Engineer: The target is a PPOX class F420-dependent oxidoreductase from Actinomycetes: MRSRERFVAEPCAILGSIDHVSGGPHQVPVTFVVLERDGADHLYVPLDHKPKTSPNLKRFRNIRAHPTVSLLVNHYDPDWNHLWWAKADGSAVVTEADELPADLAEAFAAKYSQYVQLTPAGVVIDVTVTRWSGWSFTEL

The starting nanobody, numbered sequentially along its chain, is: QVQLQESGGGLVQPGGSLRLSCAASGTDVRYYLMGWYRQAPGKERELVASILGGGNTKYAESVEGRFTISRDNVKNTLYLQMNSLKPEDTAMYYCRDINRNSWGQGTQVTVSS

The predicted pose of the binder on its target:
Amino acid sequence: MRSRERFVAEPCAILGSIDHVSGGPHQVPVTFVVLERDGADHLYVPLDHKPKTSPNLKRFRNIRAHPTVSLLVNHYDPDWNHLWWAKADGSAVVTEADELPADLAEAFAAKYSQYVQLTPAGVVIDVTVTRWSGWSFTEL
Amino acid sequence: QVQLQESGGGLVQPGGSLRLSCAASGTDVRYYLMGWYRQAPGKERELVASILGGGNTKYAESVEGRFTISRDNVKNTLYLQMNSLKPEDTAMYYCRDINRNSWGQGTQVTVSS
């Protein structure tokens, strides 16, 4: 409950995927937006706008081979009463189109000023979130 | 289910001010990406301002410096303070929970002499 709320409010998450070569963990920082669609939460991770982050990126190859992903956000504070983390577990697909759907592009622009003028490319990771979990020091 | 109720619209002279309110239930303005949109007659609905859960705000270029988005987390209410109003600000104004894709019914703002 609180985990979903805290997660969706954060600007950056760590995307965890299964390395398609080694079978070990792979982690990268990502921007994202969460949209509710047909009663399910979808977490969208855009391709970086830079062209050298082609569709052959390791995160895309990992997800095509193994759709299981996890995303983590956390909050560290020297006052440990304010510590928390939140996690989304789910199944991801890579969708490729010439352009993002208009509603998704609008949502990214509403969340990140950088995406107002440099709309993300039409390659996106679409995570269907199956479980929200988390922890907080003071409120469990 | 998300419910959003706007209020505070009205008729005002150029240069005047209005404050719009959006009372929310079934969502939480503290965490979700909230926005104000407007739609002038014959035009597409456009984002005017948004506020992220961490408090970062974003404004359309046409309103920056004149409009301020804010929220009251205790009352679960989103606000739009509109100063230095111009005739081109005339529109129906809508509150939206962007993550949940939920809209209010709108409140009319009319700026005319």

Analyst: The structures and binding effects here are all computed estimates that experiments would need to confirm.

Engineer: The binder's R96, in CDR3, forms a salt bridge with the target's E106. I'm curious whether R96N is predicted to hold the target more firmly than the starting design does.

Analyst: No, far less firmly, so the start remains our baseline. N96 makes no lasting contact. A short, neutral amide probably cannot replace arginine's reach and charge at E106.

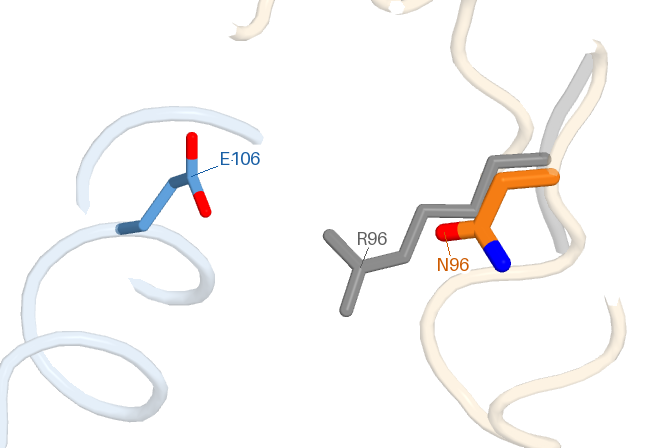
R96N near the target's E106, with the old side chain gray, the new one orange and target residues blue. Throughout, dashed lines are the polar contacts of just the one model drawn; the discussion ignores those that don't recur across predictions.

Engineer: The binder's Y31, in CDR1, lies against the target's E5, R6 and A9, while I98 in CDR3 rests on A107. Might Y31F with I98L be expected to bind more poorly?

Analyst: Yes, much poorer binding is expected, and the baseline stays. F31 keeps tyrosine's contacts, but L98 only grazes the target's L35 and A110. Losing the fit against A107 is a plausible cause, though this design doesn't separate the changes.

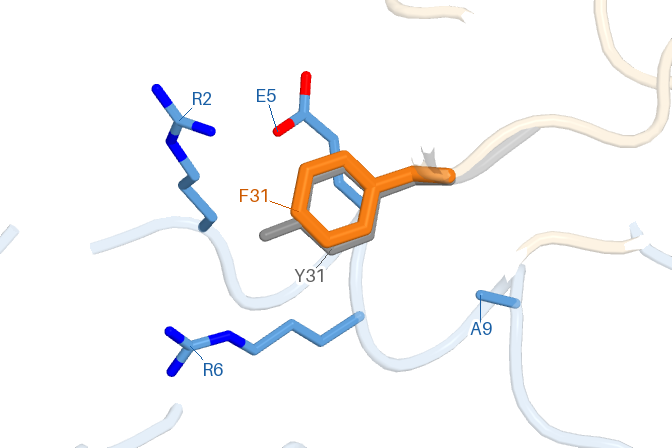
Y31F with the target's R2, E5, R6 and A9.

Engineer: The binder's K58, in CDR2, touches the target's A109, A110, S113 and V116. What is the expected affinity change for K58N?

Analyst: An increase, so N58 joins the baseline. It rests on S113 alone, while the binder's S50 gains packing against A110. A shorter, uncharged side chain may let CDR2 settle more comfortably near the target's positive K111.

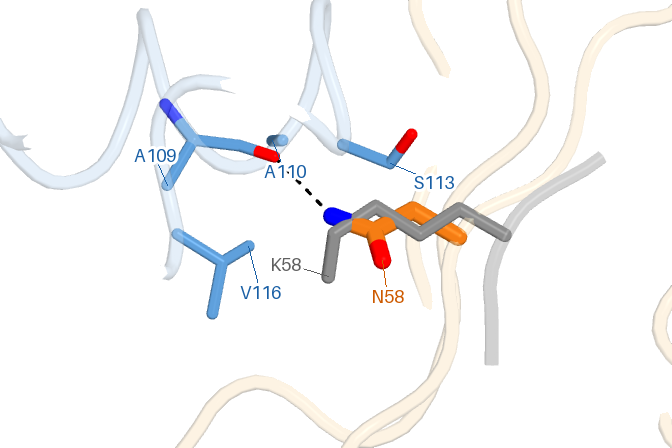
K58N with the target's A109, A110, S113 and V116.

Engineer: Does I98H, replacing the isoleucine on the target's A107, make the binder stickier in the predictions?

Analyst: Yes, stickier, and H98 is carried forward. It covers both A107 and A110. The binder's L33 also reaches A107 and its R100 leans on E36, although its Y37 loses packing against E106. A flat ring probably suits the shallow surface these two helical alanines present.

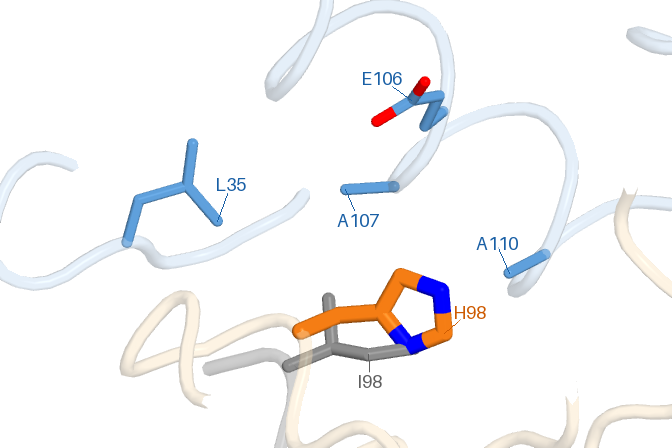
I98H with the target's L35, E106, A107 and A110.

Engineer: In this baseline, the binder's Y31 sits against the target's R2 and E5. Is Y31W tolerated without loss of predicted affinity?

Analyst: Yes, with affinity about unchanged, so the baseline keeps Y31. W31 touches E5 and R6. The larger ring seems to trade one arginine neighbor for another without a net gain.

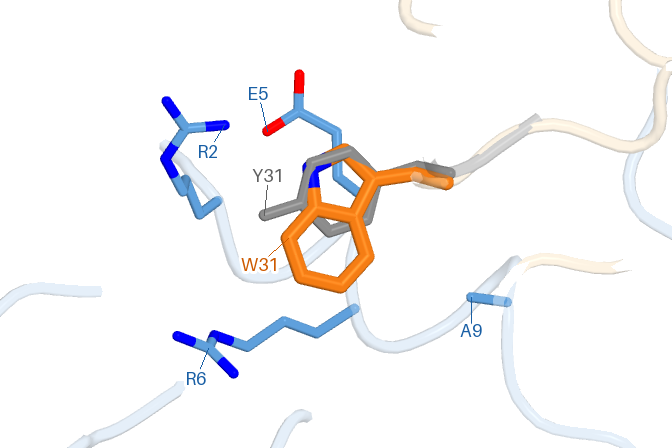
Y31W with the target's R2, E5, R6 and A9.

Engineer: Also in CDR1, the binder's L33 nestles against the target's A107, A110 and K111. What's the predicted verdict on L33W together with Y31N, which replaces the ring beside R2 and E5?

Analyst: Unfavorable: much weaker binding, and neither is kept. The complex has no reliable predicted arrangement, so there are no new contacts to interpret. Tryptophan might crowd the helix, or asparagine might lose useful aromatic surface.

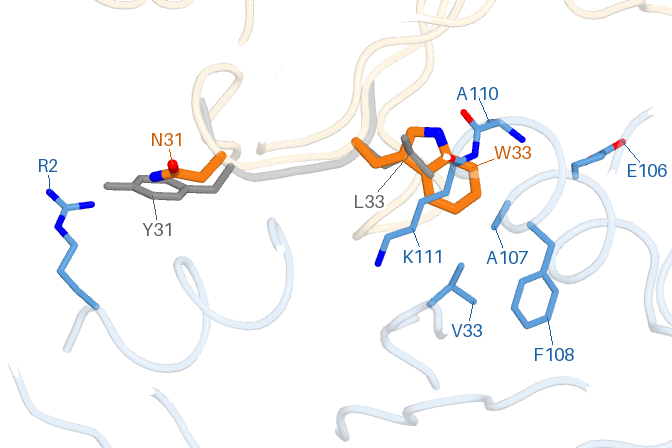
L33W and Y31N laid onto the earlier design's pose, with target residues including R2, A107, A110 and K111.

Engineer: The binder's L52, in CDR2, touches the target's K111. Its R100, in CDR3, forms a salt bridge with E36 but sits near the similarly charged R4. Would L52S with R100E be predicted to grip more firmly?

Analyst: No, far less firmly, and the baseline stands. Again the binder cannot be placed with confidence. Glutamate could repel E36, and serine gives up leucine's hydrophobic surface, but either or both could be responsible.

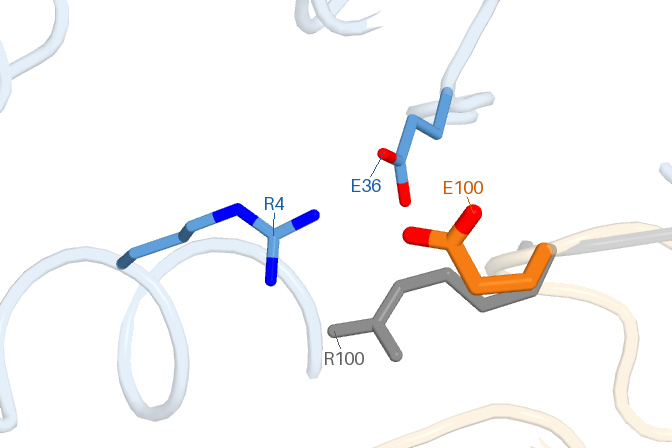
R100E laid onto the earlier design's pose, with the target's R4 and E36.

Engineer: The binder's N101, in CDR3, just brushes the target's D103. Might N101T be expected to bind more poorly?

Analyst: No; binding should be similar, and N101 stays. T101 rests against the target's L35 and E36 and hydrogen-bonds to the E36 backbone, while the binder's R45 pairs with E106. However, the binder's L33, N58 and R100 each lose a packing contact, so gains and losses may cancel.

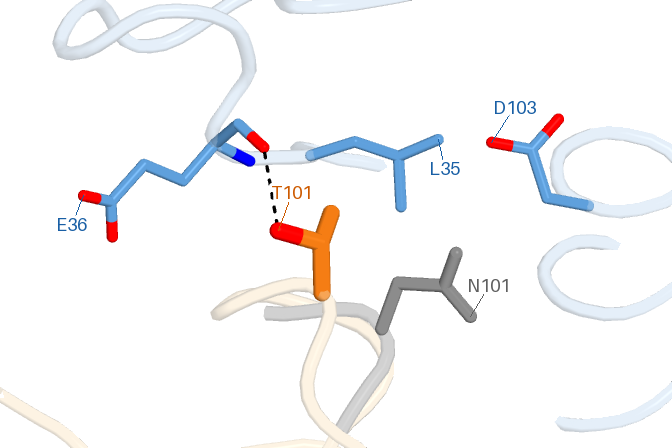
N101T with the target's L35, E36 and D103.

Engineer: The binder's D28, in CDR1, forms a salt bridge with the target's R2. Its N99, in CDR3, hydrogen-bonds to the V34 backbone and pairs backbone to backbone with E36. What affinity change is expected from D28T with N99M?

Analyst: None to speak of, so neither is adopted. T28 has no persistent partner. M99 keeps the backbone pairing and lies along V34, L35 and E36, while CDR2 gains contacts with A9 and K111. That may offset the lost polar interactions.

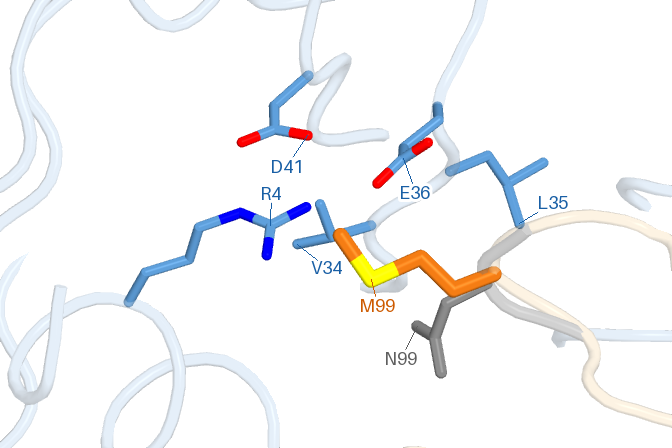
N99M with the target's R4, V34, L35, E36 and D41.

Engineer: The binder's N58 now hydrogen-bonds to the target's A110 backbone and touches S113. Is the binder predicted to be stickier with N58K plus N99D, at the residue bonded to V34 and E36?

Analyst: No, much less sticky, and both asparagines stay. K58 lies along K111, Y112 and S113 without the hydrogen bond. D99 keeps the backbone pairing and gains a salt bridge with R4, but loses the V34 bond and puts negative charge beside E36. Lysine has already fared worse than asparagine at 58, so aspartate's share is uncertain.

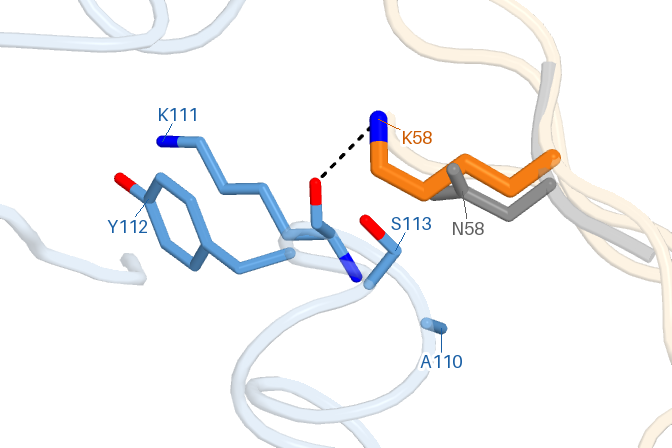
N58K with the target's A110, K111, Y112 and S113.

Engineer: The binder's G54, in CDR2, scarcely reaches the target's A9. Is G54N, combined with Y31W beside R2 and E5, tolerated without loss of predicted affinity?

Analyst: Yes, and it even improves, so both enter the baseline. W31 spans R2, E5 and R6, and N54 forms a backbone-to-backbone hydrogen bond with A9. The binder's L52 also reaches A9, and its N58 bonds to the K111 backbone. Since Y31W alone made little difference, I suspect G54N helps seat CDR2, possibly in cooperation with the tryptophan.

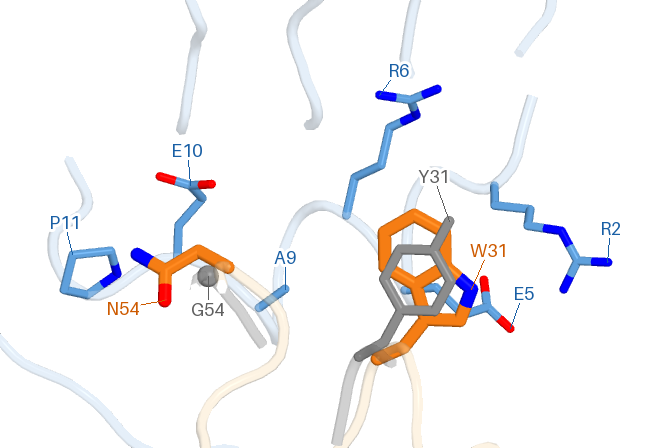
Y31W and G54N with the target's R2, E5, R6, A9, E10 and P11.

Engineer: That leaves the binder's N58 bonded to the target's backbone at A110 and K111, and touching S113. What's the predicted verdict on N58I?

Analyst: Indifferent: no real change, and N58 stays. I58 loses both hydrogen bonds but fits against K111, Y112 and S113. Packing from a modest, uncharged side chain can apparently substitute for them.

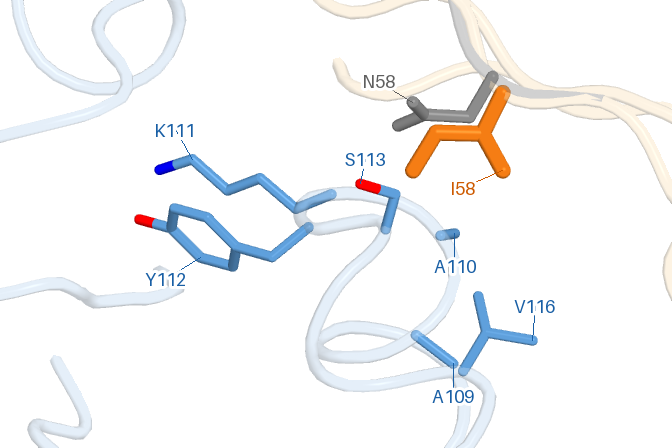
N58I with the target's A109 through S113 and V116.

Engineer: Consider N54I and N58W, replacing the binder residues bonded to the target's backbone at A9 and at A110 and K111. Do the predictions have this design holding on more firmly?

Analyst: No, far less firmly, so the baseline holds. I54 has no stable contact, and W58 touches S113 and V116 without hydrogen bonds. The binder's L52 also leaves P11, and its Y32 loses a bond to E5. Branching at 54 may distort the loop, or bulk at 58 may displace it.

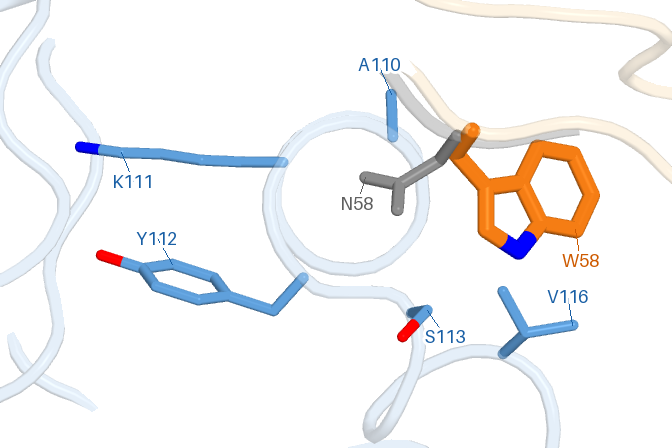
N58W with the target's A110 through S113 and V116.

Engineer: The binder's N58 bonds to the target's A110 and K111, and its N99 to V34 and E36. Might N58P with N99G be expected to bind more poorly?

Analyst: Yes, much poorer binding is expected, and both are dropped. P58 only skims A110. G99 keeps the E36 pairing and adds a backbone bond to R37, but loses V34, and the CDR1 contacts with E5 and R6 shift. Proline may strain the backbone while glycine loosens CDR3; their effects aren't separated.

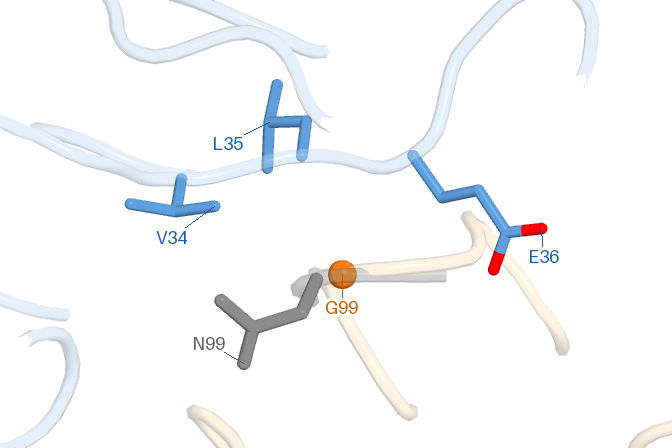
N99G with the target's V34, L35 and E36.

Engineer: The binder's W31 covers the target's R2, E5 and R6. What is the expected affinity change for W31F?

Analyst: Very little, so W31 remains. F31 touches only E5, and the binder's Y32 loses its hydrogen bond there. The contacts don't explain why this costs so little, but the position seems to accept different aromatic rings.

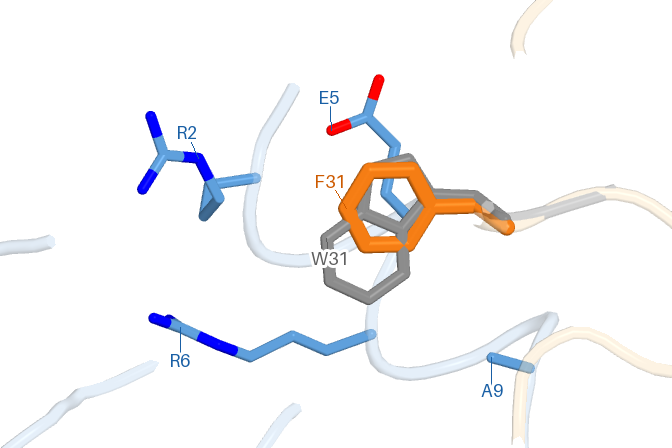
W31F with the target's R2, E5, R6 and A9.

Engineer: The binder's S50, in CDR2, sits against the target's A110 and hydrogen-bonds to its backbone. Does S50T make the binder stickier in the predictions?

Analyst: No, much less sticky, and serine stays. T50 keeps both interactions, but the binder's L47 loses A110 and its L52 loses A9 and P11. The added methyl group probably wedges into a tight spot and pushes its neighbors off the target.

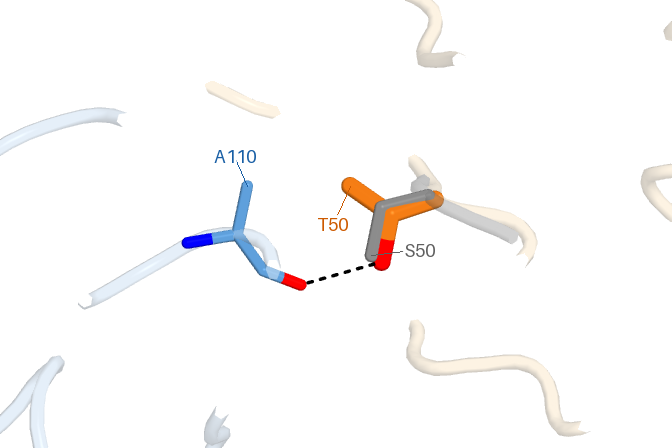
S50T with the target's A110.

Engineer: Which design comes out best overall?

Analyst: The one carrying Y31W, G54N, K58N and I98H. It is predicted to bind far better than the start, with a confidently modelled interface. Its sequence is: QVQLQESGGGLVQPGGSLRLSCAASGTDVRWYLMGWYRQAPGKERELVASILGNGNTNYAESVEGRFTISRDNVKNTLYLQMNSLKPEDTAMYYCRDHNRNSWGQGTQVTVSS

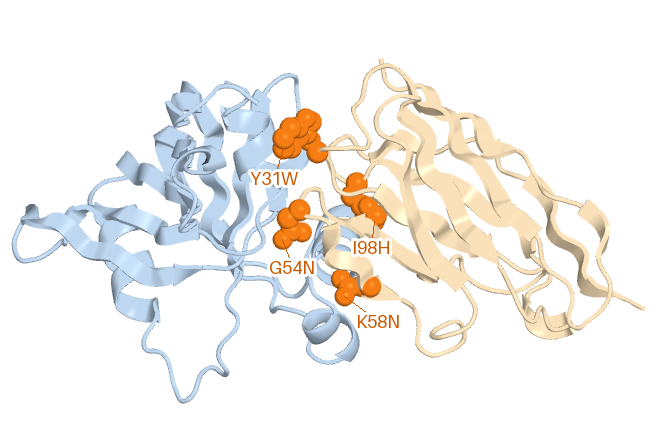
The final complex, with the target pale blue, the binder pale orange and the side chains that differ from the start as orange spheres.

Engineer: What does this target want from a binder?

Analyst: The predictions favor a close fit around the target's E106 to K111. On the binder, that means arginine at 96 to pair with E106, histidine at 98 over A107 and A110, and a small serine at 50, with leucines at 33, 47 and 52 packing nearby. Position 58 suits a modest, uncharged side chain, either asparagine or isoleucine.

Near the target's N-terminus, they favor an aromatic ring at binder position 31, beside Y32, and probably asparagine at 54 for backbone bonding to A9. At the target's V34 to E36, the best design uses backbone pairing from 99 and a positive charge at 100.

They argue most directly against losing R96, adding bulk at 50 and keeping lysine at 58. Acidic residues at 99 or 100, tryptophan at 33 or 58, isoleucine at 54, proline at 58 and glycine at 99 also look risky, although each appears only in a paired change.